Biochemist: The target is an anti-sigma factor from Bacteroides: MKNEKKEERFHVISVPRGGEYCLKLSDGTIVYLNAESKLSYPVTFSETERKVHLVGEAFFDVQKDTTKPFIVDMDSLQIRVLGTEFGVRAYTDEECVKTTLKQGSVKVETNSNNLILSPGTQAIFKKSDHSLERQEVNINLFIGWKDGRLIFKHCPLEEVLRDLGRWYNFNVTFEREELRSLPFSLNIEKHEDFSEVLDLLEETECVTFEITDNTVIVK

The starting minibinder is: MRLKIEIFFPEKDVSLEEAAKEAVEVISDVEPGEEVDFKLIINGKSYSFTNLEVNGDVDAIKEFLEKQ

In silico complex, binder last:
């Protein structure tokens, strides 16, 4: 009798720019996917673990099960939990992978290091040197998007517009390099119209925006 | 731009009927009115459709896949 390993069926969900999606996994775990994110998961979890693969940004409300750990795999690191609420930001074009813990306990593992998080803390993994650090954060800056709110505090304009570009589906071009580093603070809801958000930024009188097709030109 | 759902069938002998049944289950979980691009990967071949082109009926999806 052959002892062959049967591969399992799996799904891949890809959320476009400007989109979002919420799904319930076979164990009852709820996953919120942000714009430009991809989640791969098996139709049925194995008997020993609940493993998914993420690119982009997600929030996990993991069903408690102390007998089967839930693992978020992002290639260079893994997040391991038993029943936890946490956010992950792991875009391929970003230097850092960030894990923000709302409730429960999280273990963040790399090939060489690990950290345990408590509520209100964030792990930061840097791809360039594989360093892993922990810090206390205002978690709403990192998980508020799940509830339809984007919050920026003293952020470079380039970073603000990168996130807004994902959220509203636009590209950005800067006419002058010094505009990229201008600091902005912004607190918006997803339902706010894109043009109104740009108007808010222009009220600072530091920049103006020109919209051509799907591109925002910063002047 | 639309949500994209890919369904991978790594088994060697999956029929289009089995694949259509899986697709119907996934479509039933999609919010009403949401436009979704589906791709089924069966034995290394891919089959594409949208939930607007095919209602959540196994026979309808199977027939649509057979014509690709």
């Amino acid at each position: 009798m052959k002892n062959e390993k049967k591969e399992e069926r799996f799904h891949v969900i890809s959320v476009p720019r400007g989109g979002e999606y919420c799904l319930k996994l076979s164990d009852g775990t709820i996953v919120y996917l942000n714009a430009e994110s991809k989640l791969s998961y098996p139709v049925t979890f194995s008997e020993t673990e609940r493993k998914v693969h993420l690119v982009g940004e997600a929030f996990f409300d993991v069903q408690k099960d102390t007998t089967k750990p839930f693992i978020v795999d992002m290639d260079s690191l893994q997040i391991r939990v038993l029943g936890t609420e946490f956010g992950v930001r792991a875009y391929t074009d970003e230097e850092c992978v960030k894990t923000t813990l709302k409730q429960g306990s999280v273990k963040v593992e790399t090939n060489s290091n690990n950290l345990i998080l408590s509520p209100g803390t964030q792990a930061i993994f840097k791809k360039s040197d594989h360093s892993l650090e922990r810090q206390e954060v205002n978690i709403n800056l990192f998980i508020g998007w799940k509830d339809g709110r984007l919050i920026f505090k003293h952020c470079p304009l380039e970073e603000v517009l990168r996130d807004l570009g994902r959220w509203y589906n636009f590209n950005v071009t800067f006419e002058r390099e010094e505009l990229r580093s201008l600091p902005f603070s912004l607190n918006i809801e997803k339902h706010e119209d894109f043009s109104e958000v740009l108007d808010l930024l222009e009220e600072t009188e530091c920049v103006t925006f020109e919209i051509t097709d799907n591109t925002v030109i910063v002047k | 731009m639309r949500l994209k759902i890919e369904i991978f069938f790594p088994e060697k002998d999956v029929s289009l009927e089995e694949a259509a049944k899986e697709a119907v289950e996934v479509i039933s979980d999609v919010e009403p009115g949401e436009e979704v691009d589906f791709k089924l990967i069966i034995n290394g071949k891919s089959y594409s459709f949208t939930n607007l082109e095919v209602n959540g009926d196994v026979d309808a999806i199977k027939e649509f896949l057979e014509k690709q």

Structural biologist: Every structure here, and every verdict on binding, is computed rather than measured.

Biochemist: Should I expect binding to change with the binder's lysine 4 to valine, valine 14 to glutamate and valine 26 to tyrosine?

Structural biologist: Yes, it is predicted to fall sharply. No reliable complex emerges. In the starting design, Lys4 shares a backbone hydrogen bond with target Ser14, while Val14 and Val26 graze target Arg9 and His11. Blame cannot be divided among the changes.

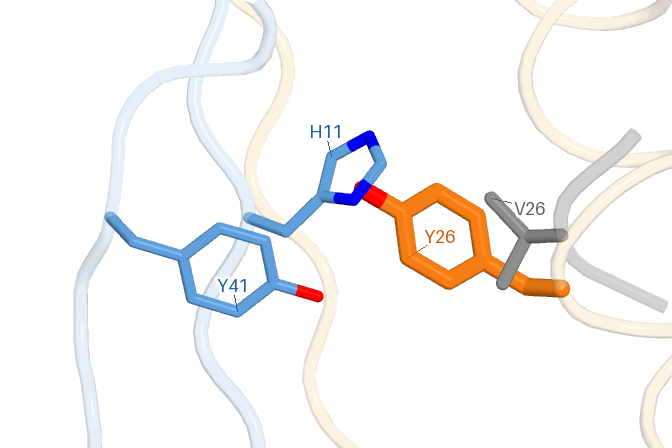
Valine 26 to tyrosine, overlaid on the earlier pose near target His11 and Tyr41, with the old side chain gray, the new orange and the target blue. Dashes in these pictures mark polar contacts in a single prediction; the text goes by what most predictions agree on, which may be fewer bonds.

Biochemist: Do glutamate 6 to lysine, glutamate 18 to proline and glutamate 22 to arginine improve binding?

Structural biologist: No, predicted binding is far worse, with no dependable placement. The incumbent's Glu6 pairs its backbone with target Val12, and its helical Glu18 and Glu22 form salt bridges to target Arg9. Removing those charges probably hurts, and proline may also disrupt the helix.

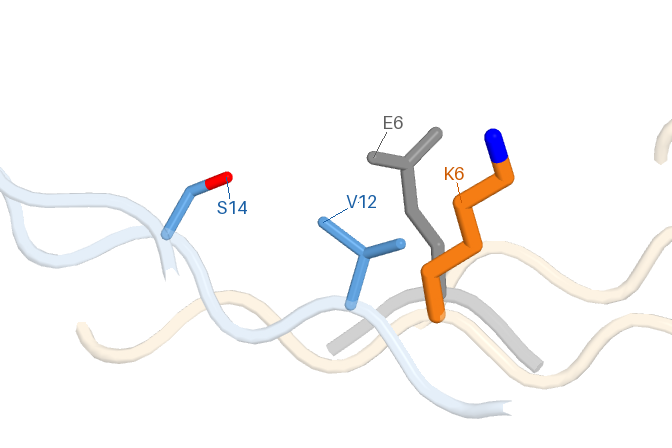
Glutamate 6 to lysine, overlaid on the earlier pose beside target Val12 and Ser14.

Biochemist: Is valine 26 to asparagine stronger, weaker or no different?

Structural biologist: Weaker, by prediction. This helix position goes from brushing target His11 to hydrogen bonding with it. A new bond need not be a net gain: asparagine may pay for shedding water, and it suits helices poorly.

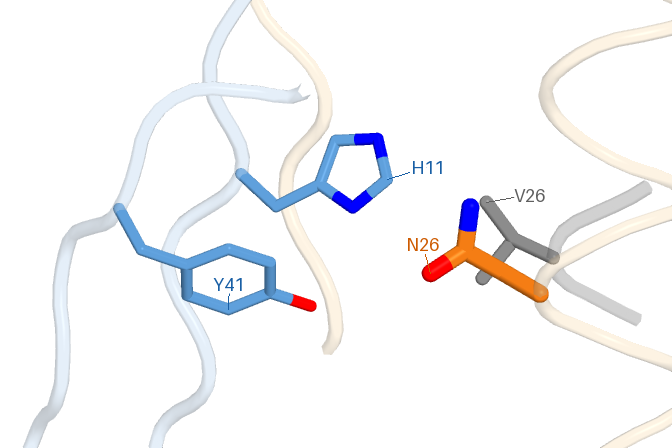
Valine 26 to asparagine, with target His11 and Tyr41.

Biochemist: Would phenylalanine 8 to tyrosine keep, gain or lose binding?

Structural biologist: It is predicted to gain, and becomes the incumbent. Either ring, on the binder's first strand, lies against target Phe10 and Val12, with the backbone bonded to Phe10. Binder Glu6 now also rests against Val12. The hydroxyl may suit a partly exposed site, though no hydrogen bond from it appears.

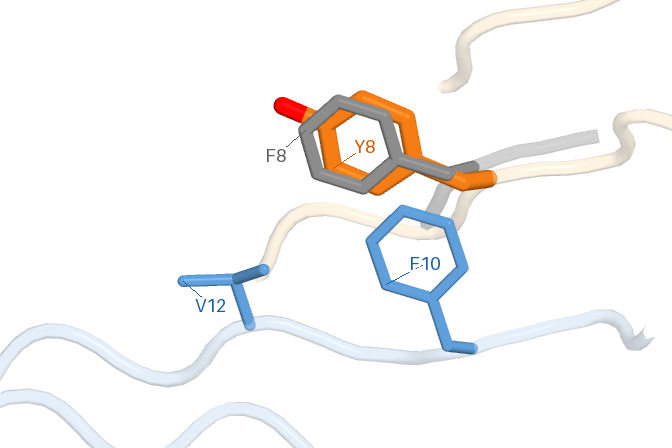
Phenylalanine 8 to tyrosine, with target Phe10 and Val12.

Biochemist: What is the expected outcome of lysine 4 to isoleucine, glutamate 6 to valine and isoleucine 7 to threonine?

Structural biologist: Probably much diminished binding. The model finds no convincing arrangement. The original residues meet target Ser14, Val12 and His11, respectively. All the replacements generally favor strands, so that preference alone seems insufficient; losing Glu6 or the nonpolar bulk at 7 may matter more.

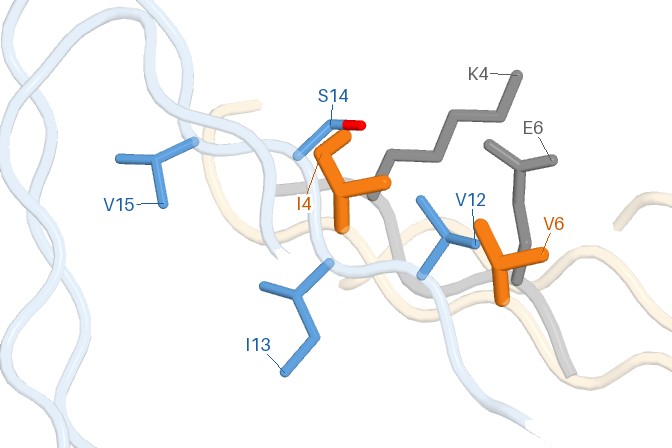
Glutamate 6 to valine and lysine 4 to isoleucine, overlaid on the earlier pose along target Val12 through Val15.

Biochemist: Should I expect arginine 2 to lysine, isoleucine 7 to leucine and glutamate 31 to proline to alter binding?

Structural biologist: Yes, for the better in the prediction, and all are carried forward. Lys2 still skims target Pro16, Leu7 takes over the contact with target His11, and the loop's Pro31 newly grazes target Tyr21. Binder Glu6 eases off target Val12. Leucine might fit better, or proline might steady the loop, but neither is isolated.

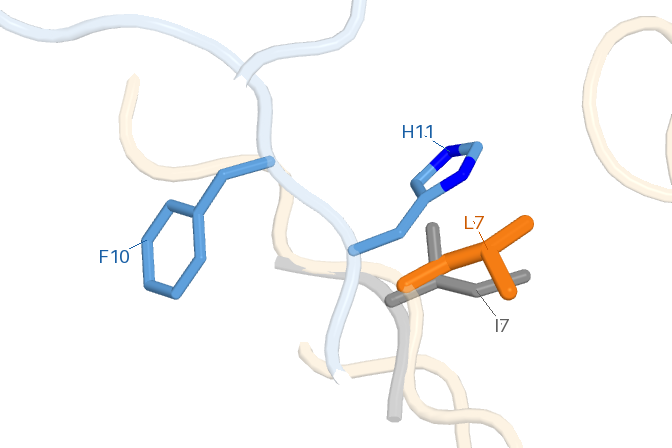
Isoleucine 7 to leucine, with target Phe10 and His11.

Biochemist: Do lysine 4 to alanine, leucine 7 to phenylalanine and proline 31 to leucine help?

Structural biologist: No, modelled binding drops. Ala4 keeps the backbone bond to target Ser14 and Phe7 still meets target His11, while position 31 loses its light touch on target Tyr21. Such small differences leave the cause unclear.

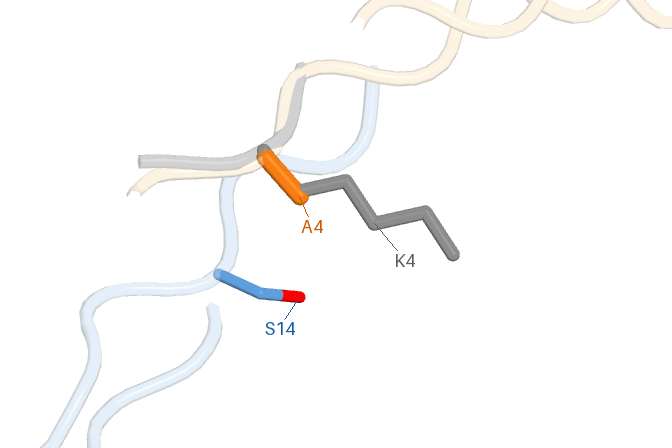
Lysine 4 to alanine, with target Ser14.

Biochemist: How would you sort methionine 1 to phenylalanine, tyrosine 8 to proline and glutamate 22 to tyrosine: stronger, weaker or unchanged?

Structural biologist: Much weaker, as computed. Pro8 lacks an amide hydrogen, and loses both the backbone bond to target Phe10 and the contact with target Val12. Tyr22 still bonds to target His11 but gives up the salt bridge to target Arg9. Phe1 only skims target Pro16, where methionine sat firmly. Any of these losses could contribute.

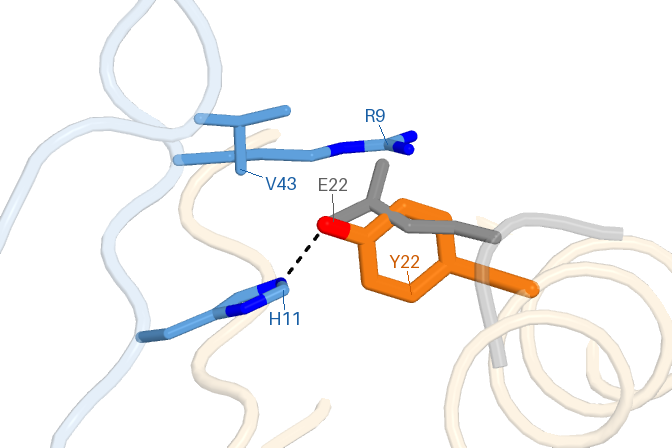
Glutamate 22 to tyrosine, with target Arg9, His11 and Val43.

Biochemist: Is binding kept, gained or lost with lysine 4 to leucine, asparagine 51 to threonine and leucine 52 to threonine?

Structural biologist: Gained, the prediction says, making this the incumbent. Leu4 retains the backbone bond to target Ser14, and binder Glu6 settles against target Val12 again. Loop positions 51 and 52 have no lasting target contact before or after. The benefit could be indirect, through the binder's own fold.

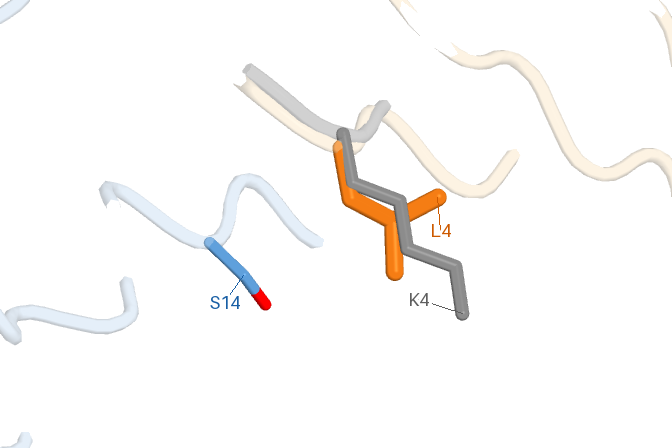
Lysine 4 to leucine, with target Ser14.

Biochemist: What should come of glutamate 17 to leucine, glutamate 34 to methionine and valine 54 to threonine?

Structural biologist: Predicted binding is about unchanged, so the incumbent stays. Met34 reaches from a loop to target Tyr21, while positions 17 and 54 remain off the interface. Binder Glu22 sits less closely against target His11. The extra nonpolar contact brings no evident net benefit.

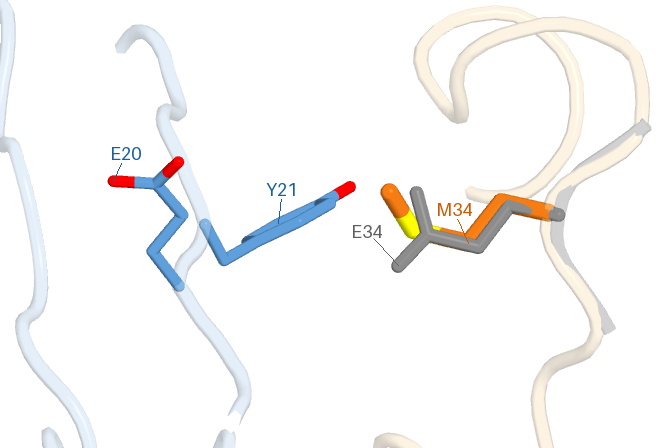
Glutamate 34 to methionine, with target Glu20 and Tyr21.

Biochemist: Should valine 24 to alanine leave binding intact or change it?

Structural biologist: Leave it essentially intact in the model, and it is not adopted. Neither residue at this helix position engages the target. Binder Glu18 loses some snugness against target Arg9, apparently at little cost.

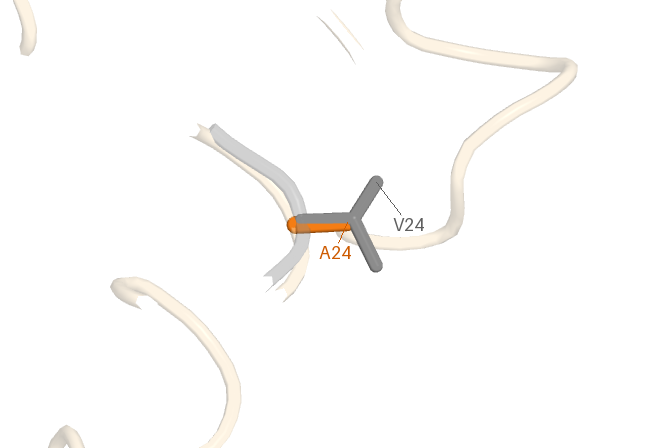
Valine 24 to alanine, with no target residue near enough to draw.

Biochemist: Is binding better with leucine 4 to alanine, glutamate 6 to glycine and valine 26 to glutamate?

Structural biologist: No, it is predicted to be far worse, and the binder finds no trustworthy position. The incumbent's Leu4 and Glu6 pair with target Ser14 and Val12. Glycine may loosen that strand and cannot cover Val12, while Glu26 puts a charge where valine brushed target His11.

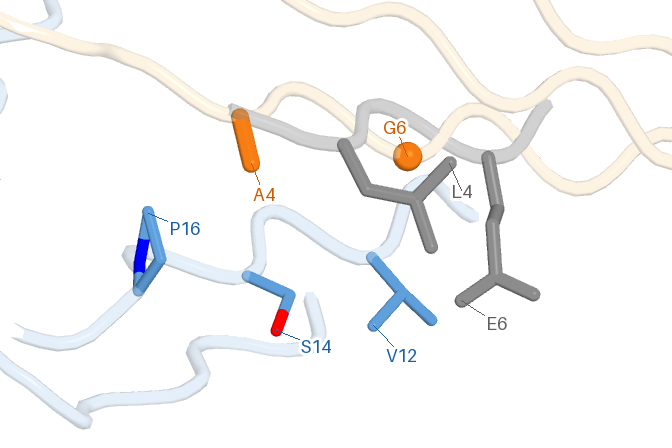
Glutamate 6 to glycine and leucine 4 to alanine, overlaid on the earlier pose near target Val12, Ser14 and Pro16.

Biochemist: Stronger, weaker or unchanged for phenylalanine 9 to tyrosine, glutamate 22 to arginine and glutamate 34 to methionine?

Structural biologist: Predicted weaker. Tyr9 keeps the contact with target Arg9, and Met34 again reaches target Tyr21. Arg22, however, replaces a salt bridge with a positive charge beside that same Arg9, and loses the hydrogen bond to target His11. Repulsion is the likeliest explanation, though untested alone.

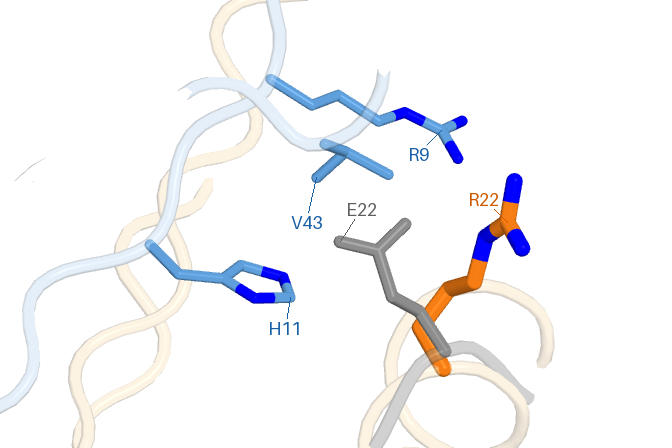
Glutamate 22 to arginine, with target Arg9, His11 and Val43.

Biochemist: Does phenylalanine 9 to isoleucine keep, gain or lose binding?

Structural biologist: It is expected to lose. Ile9 still touches target Arg9, but binder Glu18 lies less closely against that arginine. A flat aromatic ring probably accommodates arginine's planar, charged end better than a branched aliphatic chain does.

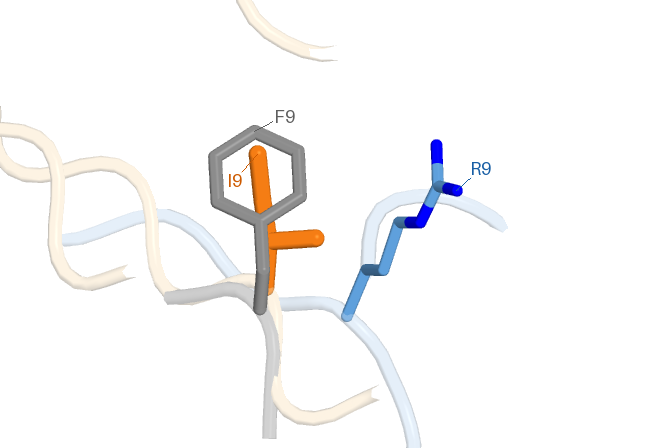
Phenylalanine 9 to isoleucine, with target Arg9.

Biochemist: What do you expect from leucine 3 to isoleucine?

Structural biologist: Much the same predicted binding, so leucine stays. Both isomers nestle against target Val15 and Tyr21, suggesting that this patch accepts either nonpolar shape. Binder Glu22 loosens against target His11 without evident penalty.

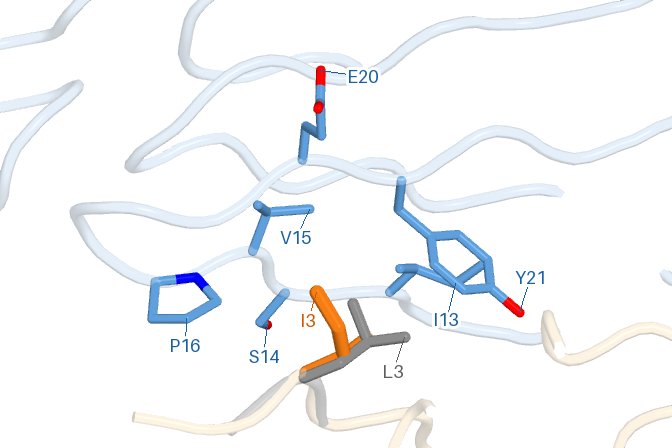
Leucine 3 to isoleucine, with target residues including Ile13, Val15, Pro16 and Tyr21.

Biochemist: Should I expect leucine 4 to isoleucine, glutamate 6 to phenylalanine and tyrosine 8 to phenylalanine to shift binding?

Structural biologist: Yes, for the worse by prediction. The backbone bonds to target Ser14, Val12 and Phe10 survive, as do the side-chain contacts at 6 and 8, so the contacts explain little. Reverting position 8 undoes an earlier predicted gain, which may account for some of the loss.

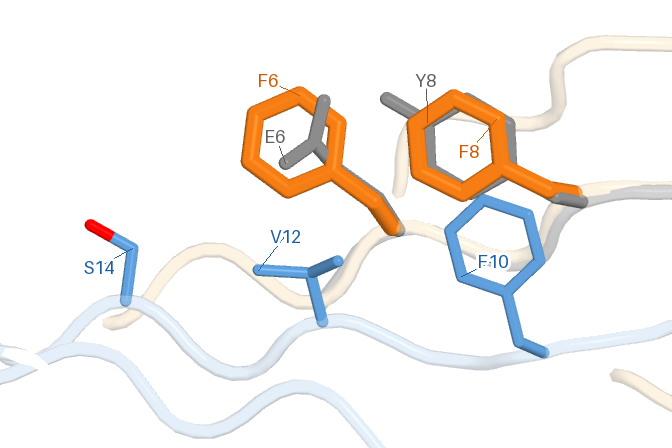
Tyrosine 8 to phenylalanine and glutamate 6 to phenylalanine, with target Phe10, Val12 and Ser14.

Biochemist: Do lysine 2 to arginine, leucine 4 to phenylalanine and glutamate 22 to arginine strengthen binding?

Structural biologist: No, computed binding falls steeply, leaving no credible complex. Arg22 again removes the acidic partner of target Arg9 and His11. The earlier variant with Arg22 in this incumbent still docked, so Phe4 by target Ser14, or Arg2 by target Pro16, may add to the damage.

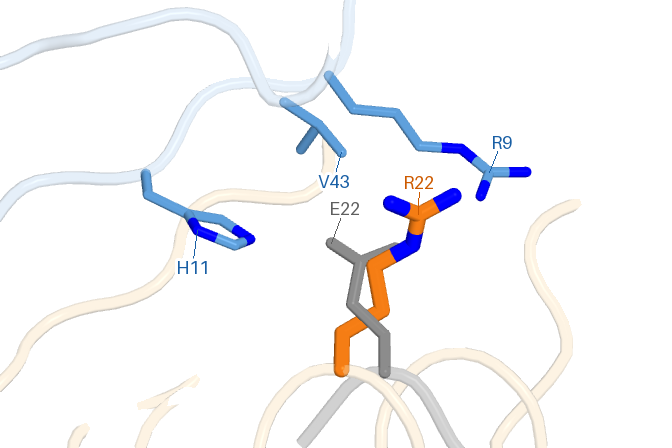
Glutamate 22 to arginine, with target Arg9, His11 and Val43.

Biochemist: Which design comes out best overall?

Structural biologist: The one combining Lys2, Leu4, Leu7, Tyr8, Pro31, Thr51 and Thr52. It is predicted to bind far better than the start, with a confidently modelled interface: MKLLIELYFPEKDVSLEEAAKEAVEVISDVPPGEEVDFKLIINGKSYSFTTTEVNGDVDAIKEFLEKQ

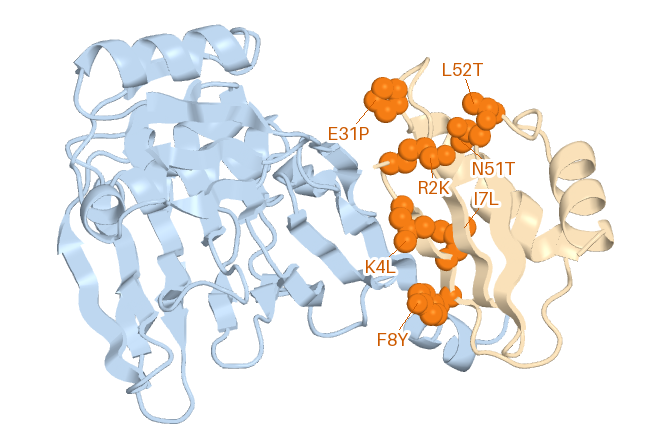
The final complex, with the target pale blue, the binder pale orange and side chains that differ from the start as orange spheres.

Biochemist: What does this target want from a binder?

Structural biologist: The predictions favor a strand running alongside the target's own, with binder positions 4, 6 and 8 making backbone bonds to target Ser14, Val12 and Phe10. They favor tyrosine at 8 over phenylalanine, and leucine or isoleucine at 3 against target Val15 and Tyr21. Binder Met1 and Ile5 add nonpolar contacts with target Pro16 and Ile13. Leucine at 4 and 7 does well, though only tested alongside other changes.

Around target Arg9, they favor an aromatic ring at binder position 9 and acidic partners: Glu11, Glu18 and Glu22, the last also bonding to target His11.

They disfavor proline or glycine in the pairing strand, positive charge at 22, and polar replacements for the binder's Val26. Every variant replacing its Glu6 or Glu22 also fares worse, although each carries other changes, so keeping both is the safer reading.